Client: How can a nanobody grip a largely helical site that mixes charged, polar and greasy side chains? My target is a type II toxin-antitoxin system PemK/MazF family toxin from Gammaproteobacteria.

Target: MSSSLKTTADKLCNKILEKFDAKVIDIFDSWLETWTTYLDQEAEFIAADLVQYNPGDIISVCLGFNVGSEQGGNRPAIVIGKNSRSNKTILVVPLGSFDKTKGLKKSEVLLGELAEFNQETGHTKGTESKVLLGQIRTISKQRIIKPKTRYHTKLNIGAEKLKLIEDELIKLIKS

Starting nanobody: DVQLQASGGGSVQAGGSLRLSCVASQNLDFRFSVGWYRQVPGSQRERVALINIYNELYAGSVEGRFTISRDNAKNSIYLQMNNLKPEDSAVYYCRAYRGTEYWGQGTQVTVSS

Consultant: It has to repay the cost of stripping water from polar groups while fitting the nonpolar ones. Every structure and binding verdict here comes from computation, not experiment. Numbering runs sequentially along each chain, without an antibody scheme, and residues are the nanobody's unless I assign them to the target. Each candidate is compared with the reference, the best design so far. Initially that is your starting sequence, which has no reliable predicted pose.

Client: What does Ile53Pro/Tyr97Arg do?

Consultant: It is computed to be strongly favorable and becomes the reference. A defined complex appears, with Pro53 in CDR2 resting against target Ile27 and Ser30, and Arg97 in CDR3 forming salt bridges to target Asp29 and Glu33. Charge pairing and a stiffer loop could both help, but their contributions cannot be separated.

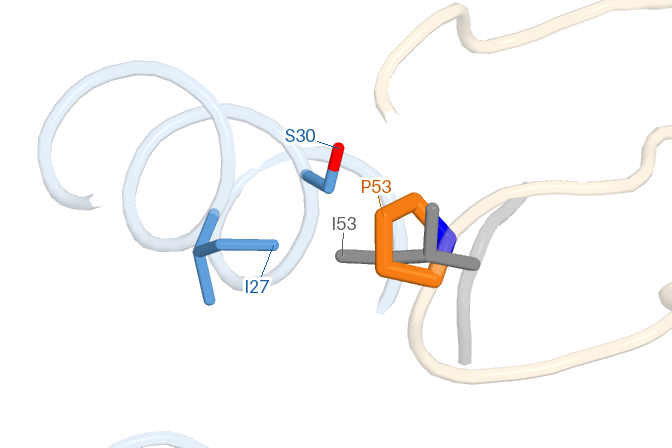
Ile53Pro beside target Ile27 and Ser30, with the old side chain gray, the new one orange and target residues blue. Throughout, dashed lines are the polar contacts of just the one model drawn; only those that persist from model to model count as bonds in the text.

Client: And Tyr54Ser/Arg97Leu?

Consultant: This candidate is computed to be strongly unfavorable, with no dependable pose. In the reference, Tyr54 of CDR2 lies against a patch including target Ile27, Trp31, Thr34 and Cys62. Serine probably covers too little of it, and leucine cannot make the salt bridges.

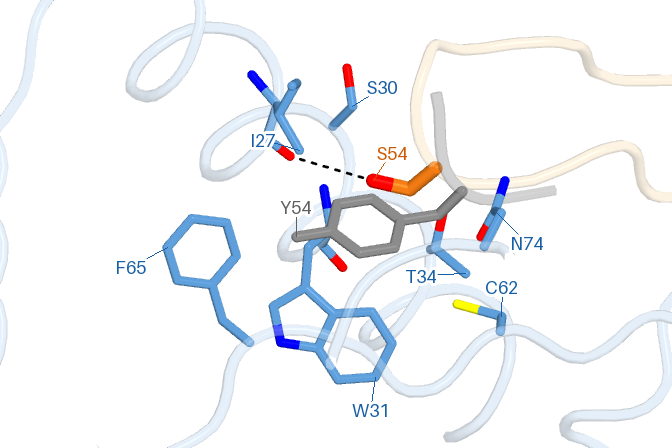
Tyr54Ser among target Ile27, Ser30, Trp31, Thr34 and Cys62.

Client: What about Tyr54Glu/Arg97Tyr?

Consultant: The pair is computed to be very unfavorable, and docking becomes uncertain. Glutamate would bring charge into a partly nonpolar patch, while tyrosine removes the charge facing the target's acids. Either could be responsible.

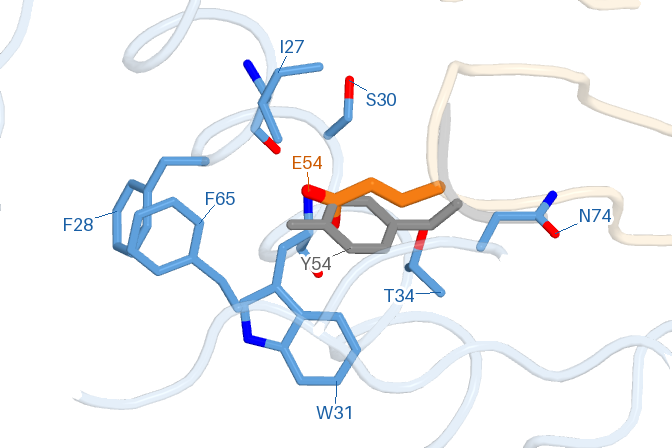
Tyr54Glu laid onto the earlier pose, near target Ile27, Trp31 and Thr34.

Client: How does Asn52Asp fare?

Consultant: Although similar in shape, it is computed to be highly unfavorable, leaving no credible pose. Asn52 in CDR2 hydrogen-bonds to target Glu33, Thr34 and the backbone of Ser30. Aspartate lacks the amide's donor hydrogens and would likely repel that glutamate.

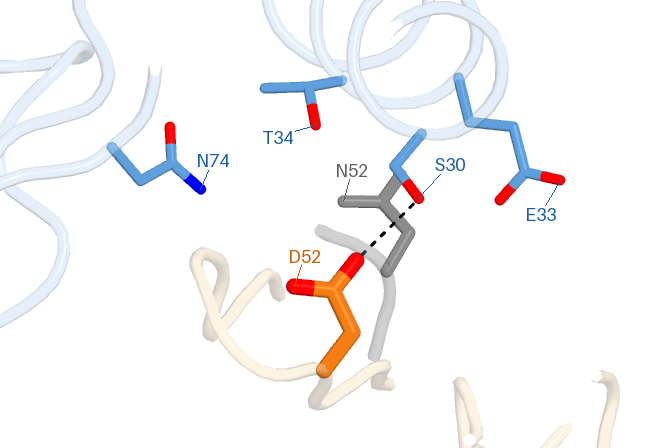
Asn52Asp beside target Ser30, Glu33 and Thr34.

Client: Suppose we take Leu50Ile/Gly99Lys?

Consultant: That is computed to be unfavorable. Position 50 in CDR2 still touches target Glu33, and position 99 in CDR3 makes no lasting contact either way. Elsewhere, framework Arg47 gains a salt bridge to target Asp40, but Arg31, Pro53 and Tyr54 each lose some packing, suggesting that the nanobody sits differently.

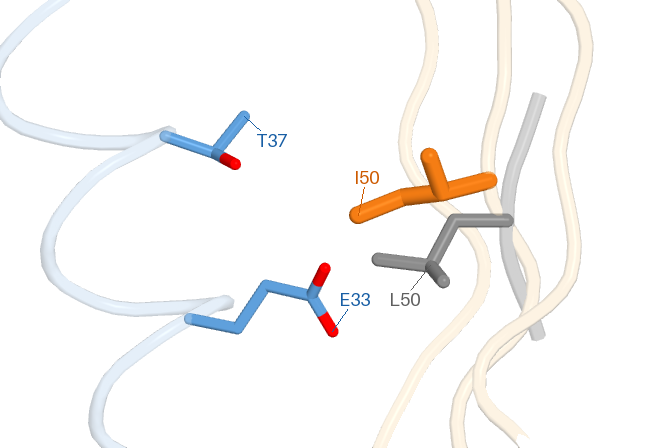
Leu50Ile near target Glu33 and Thr37.

Client: What happens with Ser33Asp/Arg97Ile?

Consultant: The change is computed to be sharply unfavorable, and no convincing complex forms. Ser33 in CDR1 hydrogen-bonds to target Glu33. Placing an acid there while removing Arg97 plausibly turns attraction into repulsion.

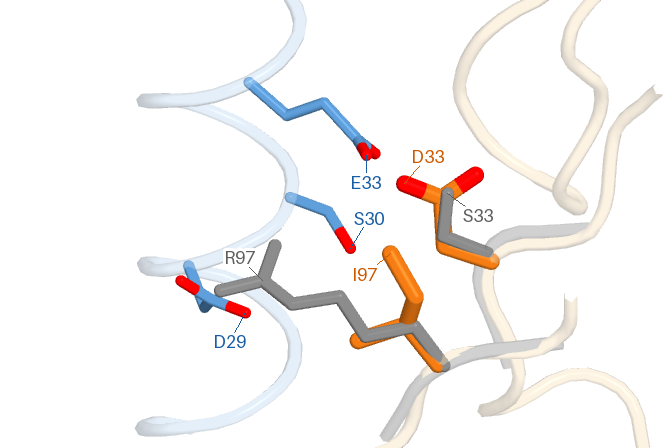
Ser33Asp/Arg97Ile laid onto the earlier pose, facing target Asp29, Ser30 and Glu33.

Client: And Leu50Ala/Arg95Asn?

Consultant: Together they are computed to be strongly unfavorable, with the pose unresolved. Both original residues meet target Glu33, Leu50 by packing and Arg95 of CDR3 through a salt bridge. The shorter, neutral replacements presumably leave it poorly partnered.

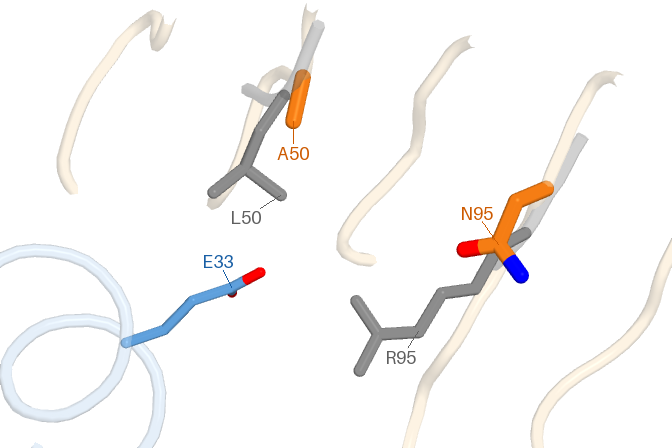
Leu50Ala/Arg95Asn around target Glu33.

Client: How about Tyr54Arg/Asn55Val?

Consultant: This combination is computed to be very unfavorable and cannot be placed reliably. Arginine may fit the tyrosine's patch poorly. Valine also cannot reproduce the side-chain hydrogen bond from Asn55 in CDR2 to target Tyr38, so the cause is ambiguous.

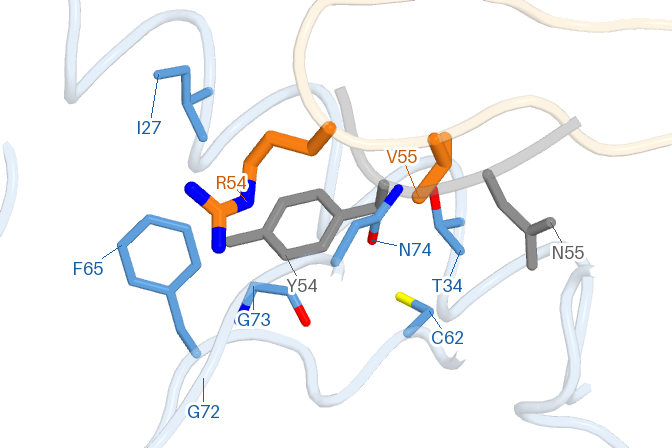
Tyr54Arg/Asn55Val near target Ile27, Thr34, Cys62 and Phe65.

Client: Where does Leu57Tyr/Arg95His land?

Consultant: It is computed to be unfavorable, though a pose survives. Tyr57 in CDR2 keeps leucine's contacts with target Thr34 and Thr37 and adds target Tyr38. His95, however, loses arginine's salt bridge to target Glu33, which may outweigh the extra packing.

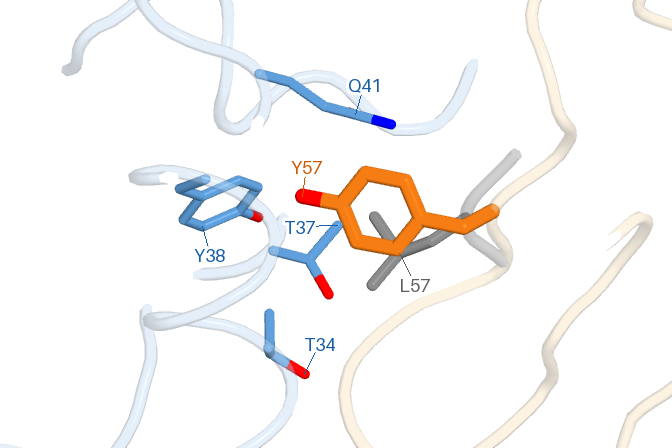
Leu57Tyr alongside target Thr34, Thr37, Tyr38 and Gln41.

Client: What of Asn52Asp/Leu57Gly?

Consultant: The result is computed to be highly unfavorable, without a trustworthy pose. Glycine has no side chain to lay against target Thr34 and Thr37, but Asn52Asp already disrupts the model alone, so glycine's own cost is unknown.

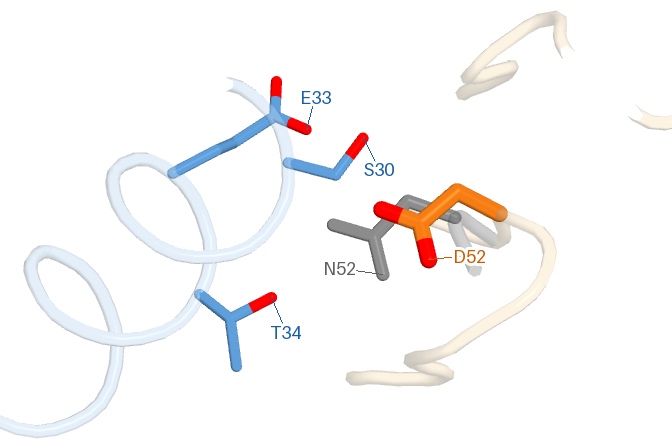
Asn52Asp laid onto the earlier pose, beside target Ser30, Glu33 and Thr34.

Client: And Pro53Gln?

Consultant: This single substitution is computed to be strongly unfavorable, and the complex loses definition. Proline sits compactly against target Ile27 and Ser30. Glutamine may be too long for that space, or may let the loop adopt another shape.

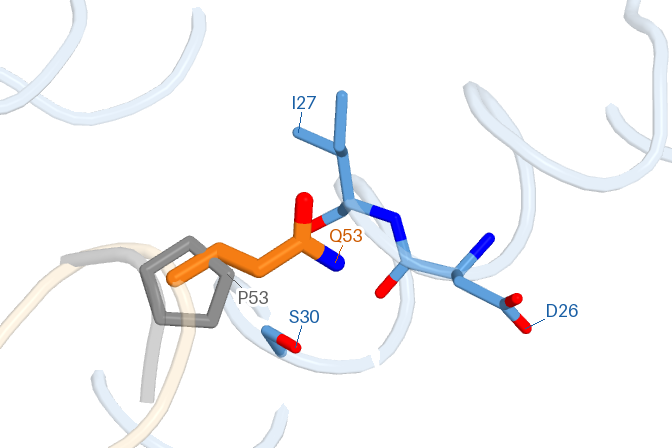
Pro53Gln near target Asp26, Ile27 and Ser30.

Client: What does Glu56Trp/Arg97Tyr give?

Consultant: A candidate computed to be very unfavorable, with no settled pose. Glu56 in CDR2 only grazes target Ile145 and Lys146, so losing the Arg97 salt bridges is the likelier cause, although tryptophan's bulk could also interfere.

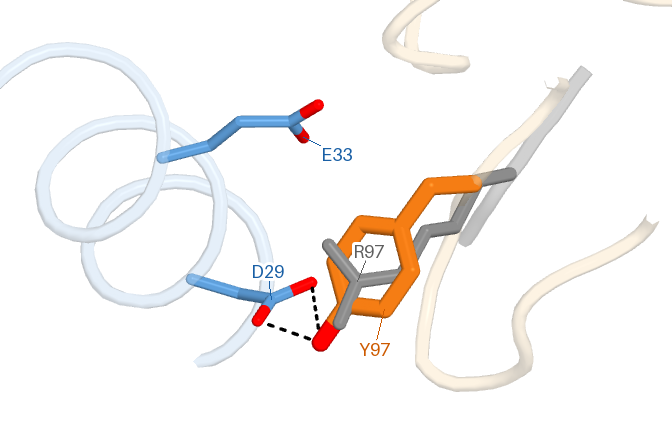
Arg97Tyr opposite target Asp29 and Glu33.

Client: How does Tyr54His compare?

Consultant: It is computed to be favorable and becomes the reference. Histidine retains most of tyrosine's packing while adding hydrogen bonds to target Ser30 and the backbones of target Ile27 and Trp31. A smaller ring with polar nitrogens seems to suit this mixed patch. The nanobody's backbone also gains bonds to target Asn74 and Lys148, and Arg47 pairs with target Glu33, although Asn52 gives up two hydrogen bonds.

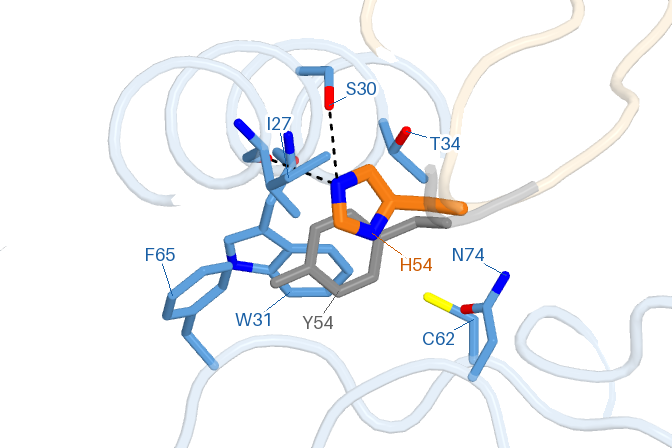
Tyr54His among target Ile27, Ser30, Trp31, Thr34, Cys62 and Asn74.

Client: And Pro53Asn/Ala59Pro?

Consultant: These substitutions are computed to be favorable, and both carry forward into the reference. Position 53 keeps its backbone hydrogen bond to target Asn74, while position 59 in CDR2 still only brushes target Gln41. His54 loses its own bond to target Asn74, and Arg47 loses packing against target Thr37. The contacts do not explain the gain, and neither substitution can be credited alone.

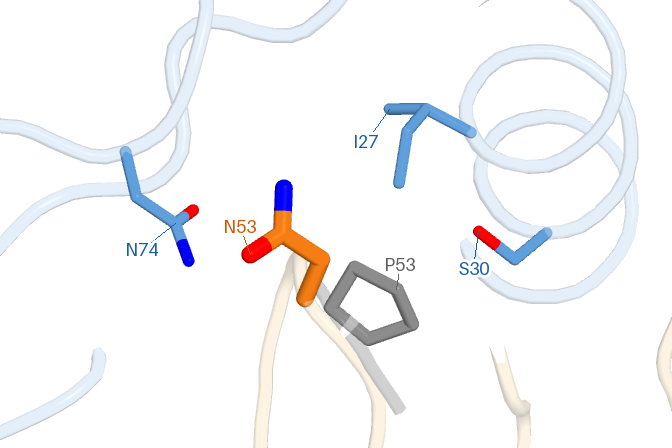
Pro53Asn near target Ile27, Ser30 and Asn74.

Client: What about Phe30Leu?

Consultant: That swap is computed to be unfavorable. Phe30 in CDR1 leans on target Lys23 and Ile27, whereas leucine holds no stable contact. The ring's reach and broad face apparently matter more than greasiness alone.

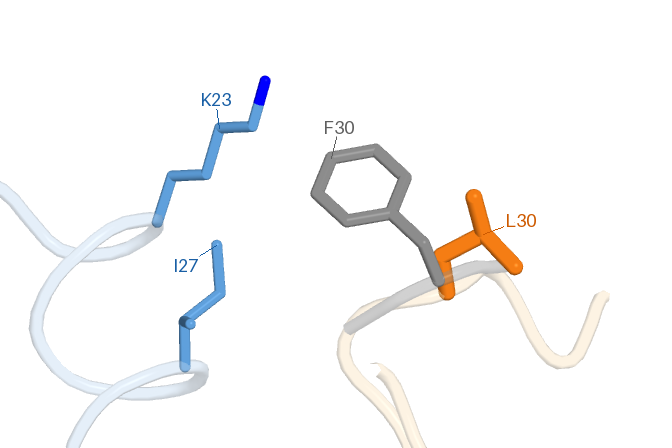
Phe30Leu beside target Lys23 and Ile27.

Client: And His54Glu?

Consultant: The substitution is computed to be strongly unfavorable. Histidine's packing and hydrogen bonds vanish, and glutamate merely skims target Ile145 in a shifted pose. Phe30 leaves target Ile27, and Arg31 in CDR1 loses its salt bridge to target Asp26. The patch probably cannot compensate a buried carboxylate.

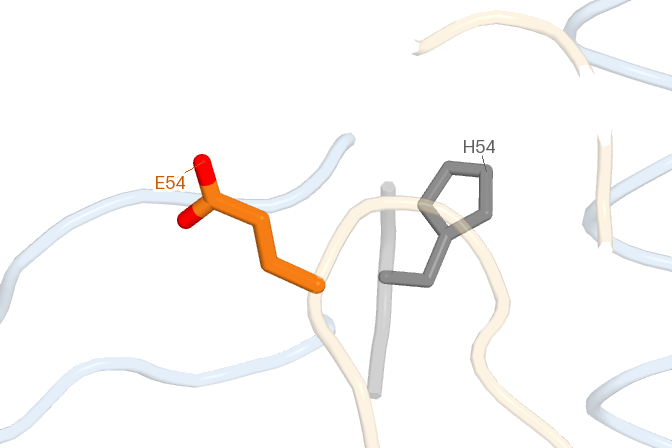
His54Glu with the old binder laid onto the new pose, where no target residue is close enough to be drawn.

Client: Which design comes out best overall?

Consultant: The one carrying Ile53Asn/Tyr54His/Ala59Pro/Tyr97Arg. It is computed to be far more favorable than the start, with a confidently predicted interface.

Final nanobody: DVQLQASGGGSVQAGGSLRLSCVASQNLDFRFSVGWYRQVPGSQRERVALINNHNELYPGSVEGRFTISRDNAKNSIYLQMNNLKPEDSAVYYCRARRGTEYWGQGTQVTVSS

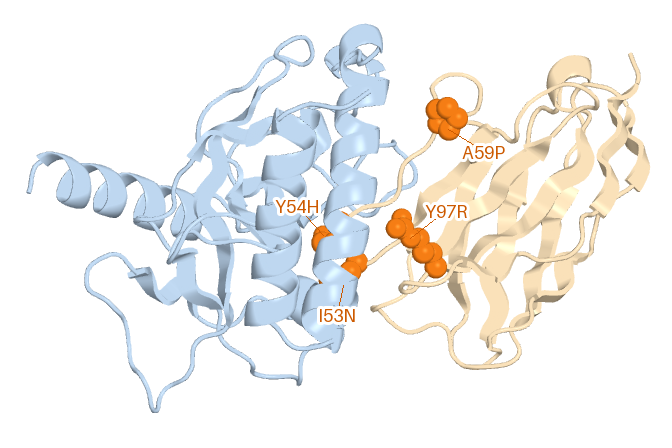
The whole final complex, with the target pale blue, the nanobody pale orange and side chains that differ from the start as orange spheres.

Client: So what does this target want from a binder?

Consultant: The predictions favor positive charge along the acidic face of its helix: Arg31 and Arg98 at target Asp26, Arg97 at target Asp29 and Glu33, and Arg47 and Arg95 also at target Glu33. That support comes from modelled contacts and paired substitutions, since no arginine is changed alone.

They also favor a ring at 54, with histidine ahead of tyrosine, to cover the patch around target Ile27 and Trp31 while hydrogen-bonding to it. Position 30 prefers phenylalanine to leucine, position 52 a neutral amide, and position 53 a compact residue, either proline or asparagine alongside Pro59. Ser33 and Asn55 add hydrogen bonds, and Leu50 and Leu57 add packing. The models argue against acids at 52 or 54, glutamine at 53 and, less directly, an acid at 33 or the loss of Arg95 or Arg97.